# Substitutions in a minibinder against an Enterococcus DUF1149 family protein

The target is a DUF1149 family protein from Enterococcus.

Target sequence: MNIERYKPKVNSFHYDAKEEYEEYENSFKIHITPLRISYPAEQDNSSTLGIRLDFNMIFDEFVISGSLGQVNLFKDRRIESQDDLTKEELDELLMPLFLLVKRLTYEVSEIALDEPGVTVQFDQLNQKAMVNEEEGEM

Starting binder sequence: SEEEWKAIFDDDNPDAWSVEVTFDEDGKPKFASDFKDGKARVLSDNVSEKFVKHIVDIVRDFFKSLQ

Backbone model:
């Protein structure tokens, strides 16, 4: 399971203050696109997939939305249908984009609010006790 | 490449396998935890139930981390 990930593209990113008259709904749209052009011009053993993540995330005072993309290369696998992808492979394809969303959300909210940014608690929930651990002991 | 980005960001690409997952403002799925309850929308033709279930699970795990 060897996936080479190329540099992601931020197609759009929006930070918007909430409006009372607008309705908001958290959503994530996932698009996986088989790309016919091998990169580099490769033989039959590889597959190139385009991954697109569209997101709309609702926070207390603002909404974060946008669209990200990334090209992924499976070096020794032909992916001809969605059923050729395991759950683990799908997770590996999506995780970098979710992490990018998390980072953008933190950085942009920190700047926009002039406060410590909103933290998306992806893996940090499992590390929260360690991060919040004080040097003092009982 | 430019051609790859066009294919990726084309809303009407028939080759794409597309799923949308939505949640209410509290971050909870609306009445469903998976594909058959209608909380995941299949946005393209020829998307299998297995694929949708995997995508829903991955997004749900990520969305839980937002809370």
């Amino acid at each position: 399971m060897n996936i080479e990930r190329y540099k992601p593209k931020v197609n759009s990113f929006h930070y918007d203050a909430k409006e009372e008259y607008e309705e908001y709904e958290n959503s994530f749209k996932i698009h996986i696109t088989p790309l016919r052009i091998s990169y580099p011009a490769e033989q039959d053993n590889s597959s190139t997939l385009g991954i697109r993540l569209d997101f709309n995330m609702i926070f207390d005072e603002f909404v974060i939305s946008g669209s990200l993309g990334q090209v992924n290369l499976f070096k020794d696998r032909r992916i001809e249908s969605q059923d050729d992808l395991t759950k683990e492979e799908l997770d590996e394809l999506l995780m970098p984009l979710f992490l990018l969303v998390k980072r953008l959300t933190y950085e942009v909210s920190e700047i926009a609010l002039d406060e410590p940014g909103v933290t998306v608690q992806f893996d940090q929930l499992n590390q929260k006790a360690m991060v919040n651990e004080e040097e003092g002991e009982m | 490449s430019e051609e790859e980005w066009k294919a990726i960001f084309d809303d009407d690409n028939p080759d794409a396998w597309s799923v949308e997952v939505t949640f209410d403002e509290d971050g909870k799925p609306k009445f469903a935890s998976d594909f058959k309850d209608g909380k995941a929308r299949v946005l393209s033709d020829n998307v299998s139930e297995k694929f949708v279930k995997h995508i829903v699970d991955i997004v749900r795990d990520f969305f839980k981390s937002l809370q």

All structures, and all effects on binding, are computed rather than measured.

## The binder's first strand and second helix

The first candidate makes four substitutions in the starting binder, which serves as the initial reference: p.Val19Tyr, p.Glu20Trp, p.Asp57Val and p.Phe63Ser. Its predicted affinity is compromised. Binder Tyr19 adds a hydrogen bond to target Gln82, and Trp20 rests on target Lys29 as the glutamate does. However, Val57 cannot form the salt bridge to target Lys87, and Ser63 gives up the ring's packing against target Asn26 and Phe28. Binder Phe23 also loses its backbone hydrogen bond to target Asn26. These losses plausibly outweigh the gains.

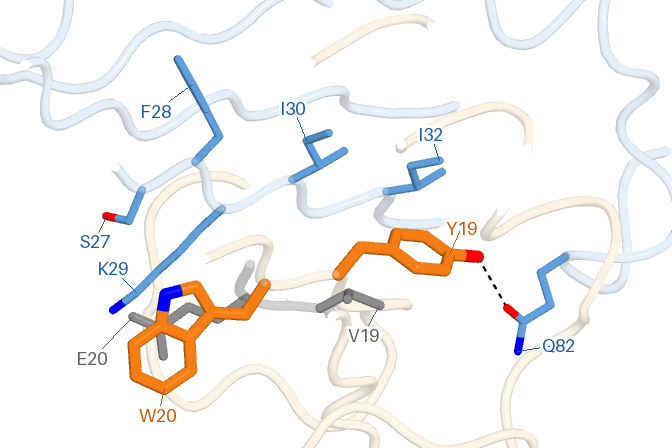
The p.Val19Tyr and p.Glu20Trp substitutions near target Lys29, Ile30 and Gln82, with old side chains gray, new ones orange and target residues blue. Only one of the repeated predictions is pictured each time, with dashes for its possible hydrogen bonds; the text goes by what most predictions agree on, which may be fewer bonds.

The p.Glu25Asp variant is predicted to bind much like the reference. This binder loop position goes from having no stable contact to grazing target Tyr24 and Glu25, apparently too little to matter. Neutral and weaker candidates are not carried forward.

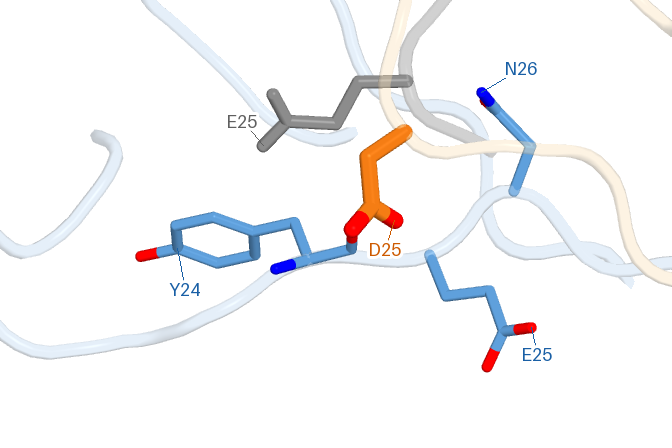
Binder p.Glu25Asp beside target Tyr24, Glu25 and Asn26.

Together, p.Glu25Asp, p.Lys28Asn, p.His54Gln and p.Phe63Tyr leave modelled binding about where it was. The two loop residues stay clear of the target, and Gln54 preserves the histidine's packing against target Lys87 and Leu90. Binder Tyr63 keeps the ring contacts and adds a hydrogen bond to target Asn26, with no evident net benefit.

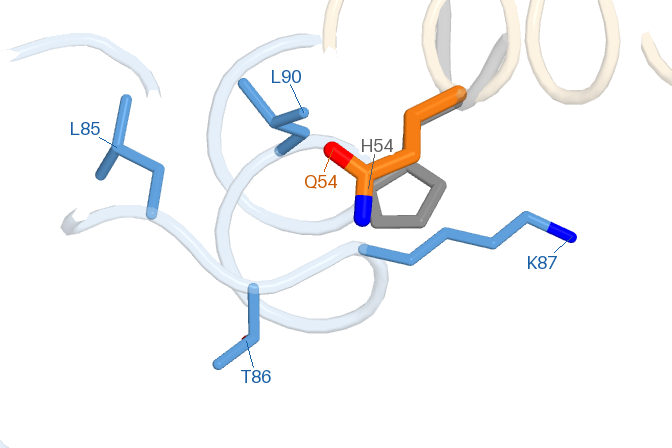
Binder p.His54Gln with target Lys87 and Leu90.

For p.Asp15Asn, p.Glu25Asp, p.Lys39Ser and p.Phe63Tyr combined, predicted affinity is essentially unaltered. The first three positions have at most glancing contacts, and Tyr63 again bonds to target Asn26. A new hydrogen bond often just replaces one made with water, which may explain the result.

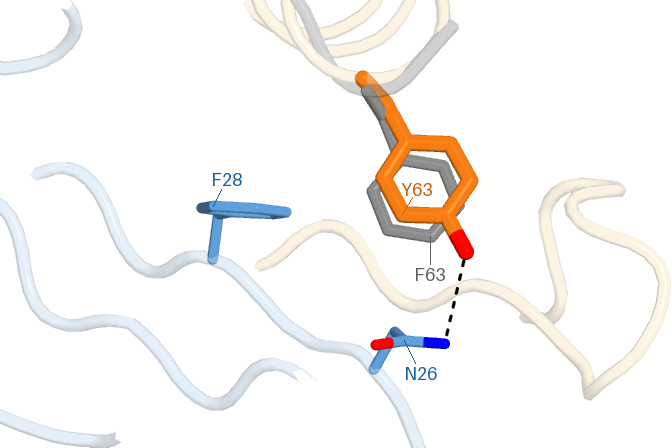
Binder p.Phe63Tyr with target Asn26 and Phe28.

## The first helix and the hydrophobic contacts

The p.Glu4Val variant is predicted to be a far stronger binder than the reference. In the binder's first helix, Glu4 lies against target Leu35, whereas Val4 meets target Ile37. A compact nonpolar side chain probably suits this aliphatic patch better than a carboxylate, which is costly to remove from water. This candidate becomes the reference.

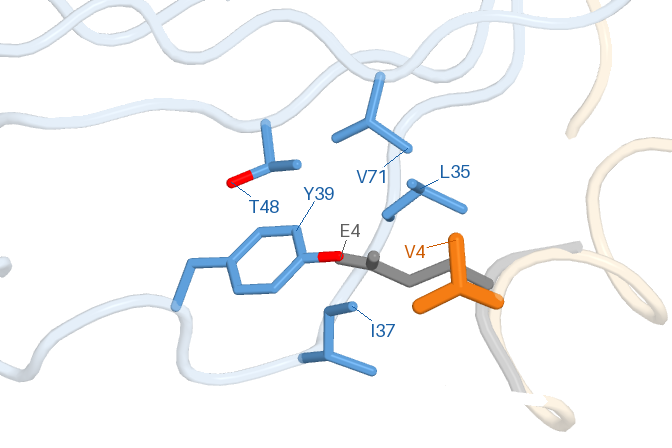
Binder p.Glu4Val among target Leu35, Ile37 and Val71.

Placed in the new reference, p.Val47Leu leaves computed binding roughly unchanged. Leucine turns a marginal contact with target Gln82 into closer packing, but covering a polar residue probably offers little hydrophobic gain.

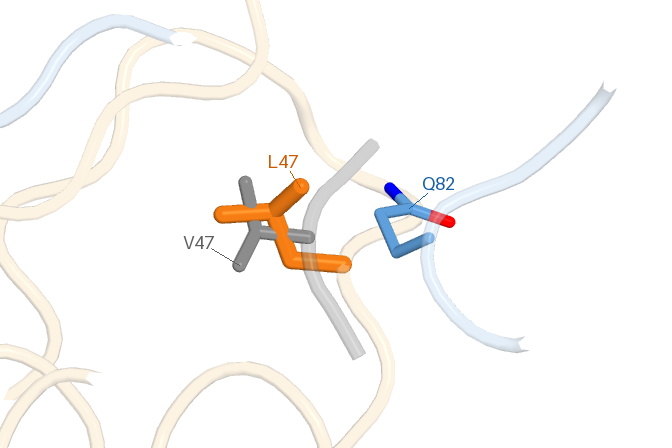
Binder p.Val47Leu beside target Gln82.

With p.Ser18Thr, p.Val19Glu, p.Phe62Asp and p.Gln67Gly, predicted affinity is severely compromised. The binder cannot be placed reliably on the target, so its new contacts are unknown. In the reference, binder Phe62 lies against target Phe28 and Phe98, and binder Val19 pairs with the backbone of target Ile30. Negative charges near these nonpolar residues are a likely cause, although no substitution is isolated.

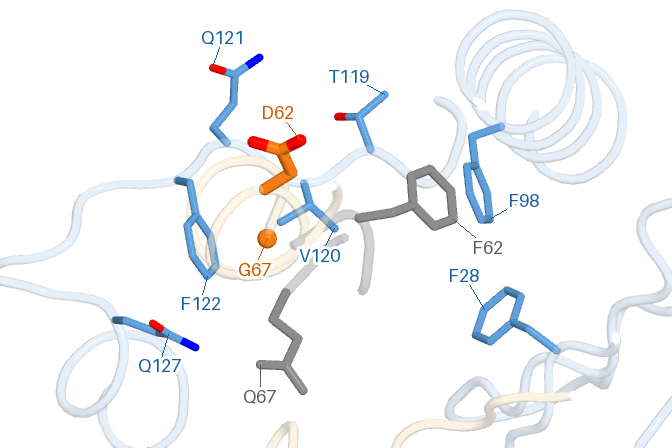
Binder p.Phe62Asp and p.Gln67Gly, laid onto the reference pose, near target Phe28, Phe98 and Phe122.

## The second strand and its surroundings

The p.Ala32Leu variant is modelled as little different from the reference in binding. Neither side chain at this second-strand position engages the target, so the added bulk appears to contribute nothing to the interface.

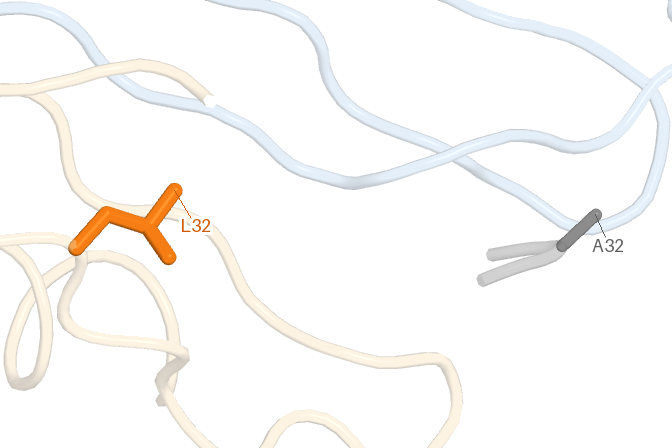
Binder p.Ala32Leu, with the reference laid onto the new pose and no target residue near enough to draw.

At the same position, p.Ala32Val leaves predicted binding about where it was. Valine also fails to reach the target. Elsewhere, binder Phe63 loses its packing against target Asn26 at no apparent cost.

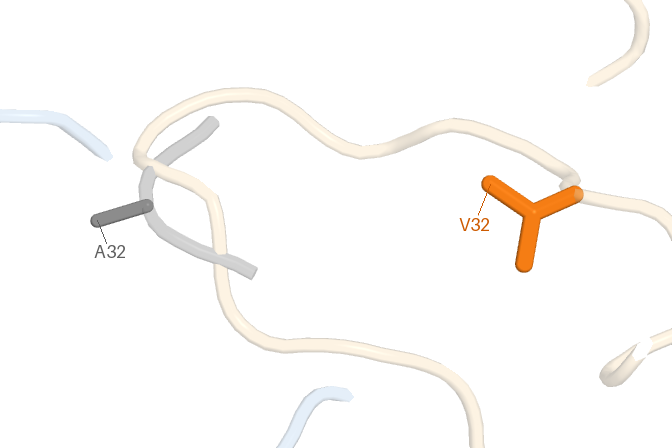
Binder p.Ala32Val, with the reference laid onto the new pose and no target residue in range.

## The helices and the paired strand

Predicted affinity for the combination of p.Val4Glu, p.Ala16Gly, p.Ser18Gly and p.Phe31Ile is severely compromised. Binder Glu4 trades target Ile37 for Leu35 and Val71, and binder Gly18 loses the serine's hydrogen bond to target His31. Binder positions 16 and 31 make little or no contact. Reversing the valine substitution probably explains much of the drop, and the glycines may also loosen the backbone.

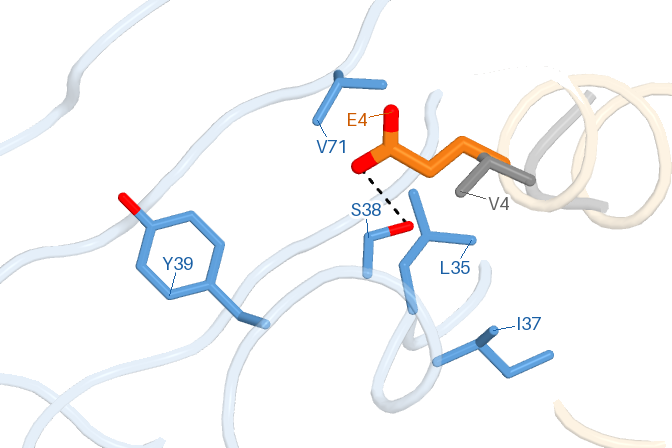
Binder p.Val4Glu with target Leu35, Ile37 and Val71.

The variant carrying p.Ile8Arg, p.Phe9Leu, p.Phe23Trp and p.Ser65Phe is predicted to be a weaker binder than the reference. Binder Phe9 spans target Asn11, Arg52 and Ser67 through Gly69, whereas Leu9 only brushes target Arg52. Binder Arg8 keeps target Leu35 but loses Gly50, and the pose shifts. Binder Trp23 gains packing, including against target Met57, while binder Phe65 remains peripheral. The eroded first-helix contacts seem the likeliest cause.

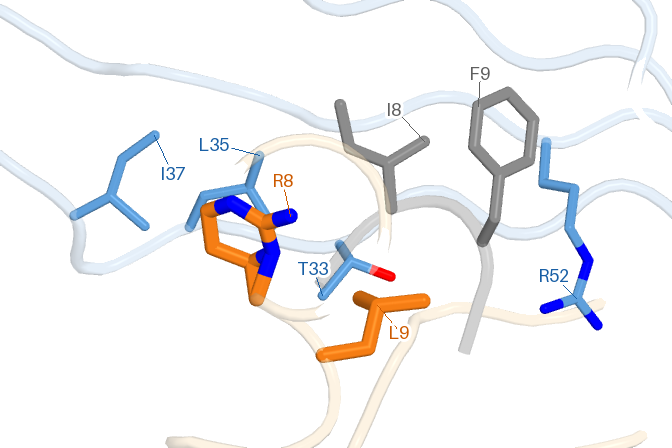
Binder p.Phe9Leu and p.Ile8Arg near target Leu35 and Arg52, with the reference laid onto the new pose.

Introducing p.Asp11Glu, p.Lys28Asp, p.Ser33Phe and p.Ile58Val shifts computed binding unfavorably. Binder Glu11 retains the salt bridge to target Arg52, and binder positions 28 and 33 stay off the interface. The shorter Val58 still meets target Asp91 and Leu94 but no longer Leu90, and binder Asp57 loses its salt bridge to target Lys87. Thinner packing along the second helix may contribute.

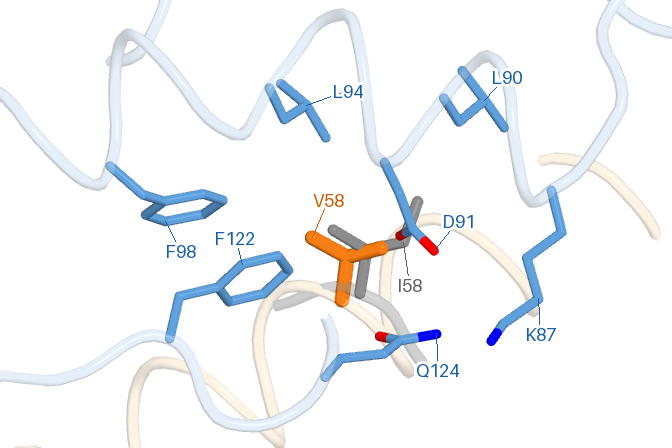
Binder p.Ile58Val facing target Leu90, Asp91 and Leu94.

Predicted affinity for p.Ser1Leu is compromised. Neither residue at the binder's amino terminus makes a lasting contact with the target, so the contacts do not explain this result.

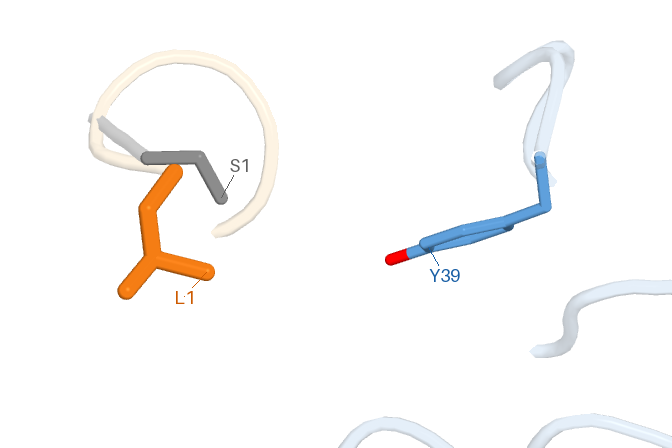
Binder p.Ser1Leu with target Tyr39.

The variant with p.Thr22Gly, p.Phe31Tyr, p.Val47Ile and p.Val59Thr is expected to bind about as well as the reference. Binder Gly22 gives up packing against target Glu25 and Ser27, suggesting that the threonine is dispensable. Binder position 59 switches from target Phe28 to Phe98, and binder Phe62 also loses target Phe28. The other two substituted positions remain largely out of contact. This region appears to tolerate some rearrangement.

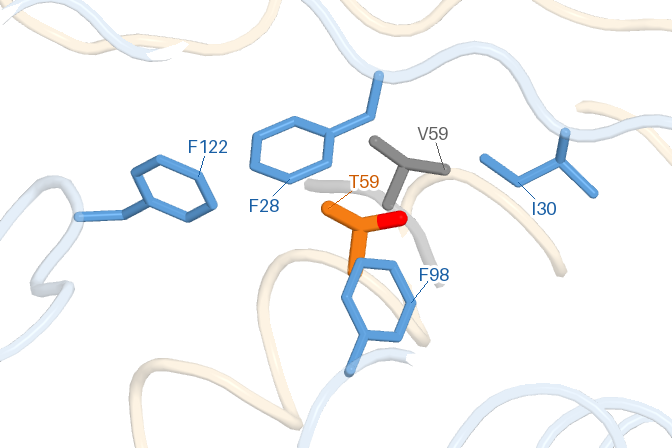
Binder p.Val59Thr among target Phe28, Ile30 and Phe98.

Placed in the reference, p.Val4Glu, p.Asp10Pro, p.Ala16Gly and p.Phe31Ile shift predicted binding sharply downward. Binder Glu4 loses target Ile37 and finds no stable partner, while the other three positions have slight contacts at most. The pose moves, and binder Trp5 slides from target Gln70 and Val71 toward target Asn11, Ser67 and Leu68. The glutamate is again the leading suspect, though proline and glycine could also disturb the backbone.

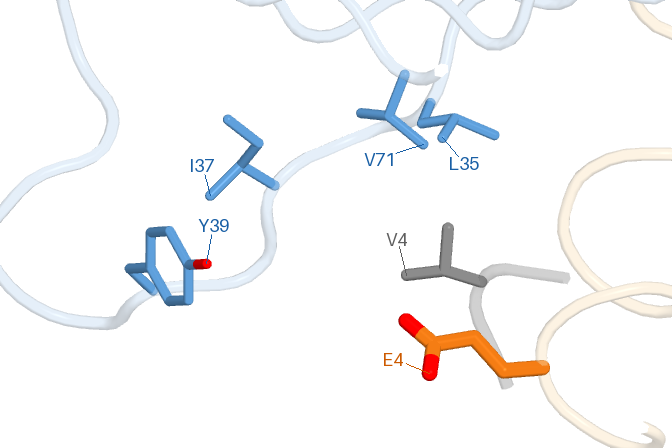
Binder p.Val4Glu near target Leu35, Ile37 and Tyr39.

For p.Ser18Ile, p.Val42Thr, p.Asn46Asp and p.Phe63Asn together, predicted affinity is improved. Binder Ile18 loses the hydrogen bond to target His31 but lies across both target Lys29 and His31, and its branched side chain suits a strand. Binder Asn63 hydrogen bonds to target Asn26 while still touching target Phe28. Binder Thr42 makes no contact, Asp46 loses a backbone hydrogen bond with target Gln82, and binder Asp57 loses its salt bridge. Positions 18 and 63 are plausible sources of the gain, but neither is tested alone. This candidate becomes the reference.

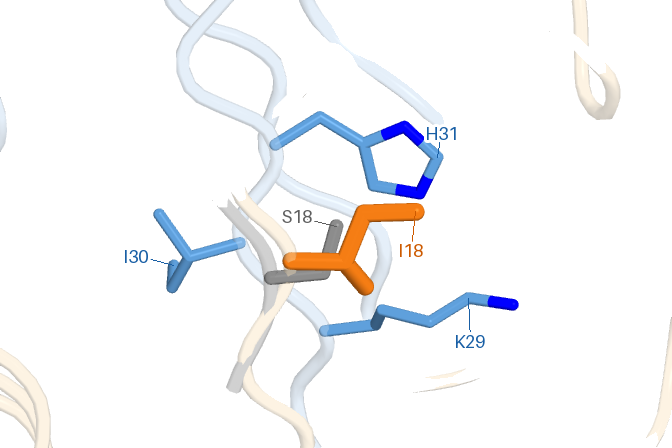
Binder p.Ser18Ile with target Lys29, Ile30 and His31.

The p.Lys36Leu variant is predicted to bind much like this reference. Neither residue engages the target from the second strand, which probably explains why removing the charge has little effect.

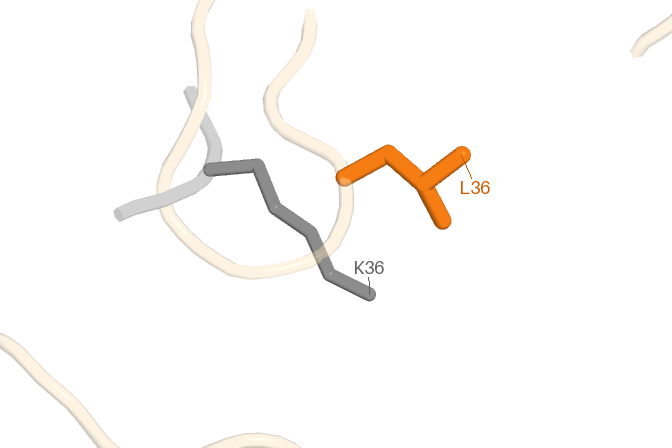
Binder p.Lys36Leu, with the reference laid onto the new pose and no target residue close enough to show.

## The whole interface

The best design carries p.Glu4Val, p.Ser18Ile, p.Val42Thr, p.Asn46Asp and p.Phe63Asn, and is predicted to bind far better than the starting binder.

Final binder sequence: SEEVWKAIFDDDNPDAWIVEVTFDEDGKPKFASDFKDGKARTLSDDVSEKFVKHIVDIVRDFNKSLQ

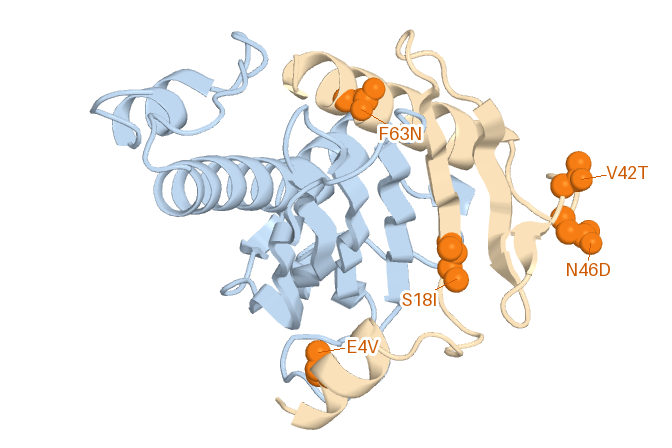
The final complex, with the target pale blue, the binder pale orange and side chains that differ from the start as orange spheres.

The predictions favor a nonpolar face on the binder's first helix. The clearest preference is for valine over glutamate at position 4, against target Ile37. Beside it, the aromatic Trp5 and Phe9 cover the target strand from Ser67 to Val71, and an acidic residue at binder position 11 pairs with target Arg52.

The favored designs also keep backbone hydrogen bonds from binder residues 17, 19, 21 and 23 to target Ile32, Ile30, Phe28 and Asn26, with binder Trp17 adding broad packing. On the second helix, large hydrophobic residues at positions 51, 55, 58 and 62 cover a surface that includes target Phe28, Leu90, Leu94 and Phe98. Isoleucine at binder position 18 and asparagine at 63 are favored as part of a group, so position 63 need not be aromatic.

The predictions argue against glutamate at binder position 4 and, without a clear reason, leucine at position 1. Less certainly, because they appear only in combinations, acidic residues at 19 and 62, smaller side chains at 9 and 58, and glycines at 16 and 18 are best avoided. Substitutions at binder positions away from the target mostly leave predicted binding unchanged.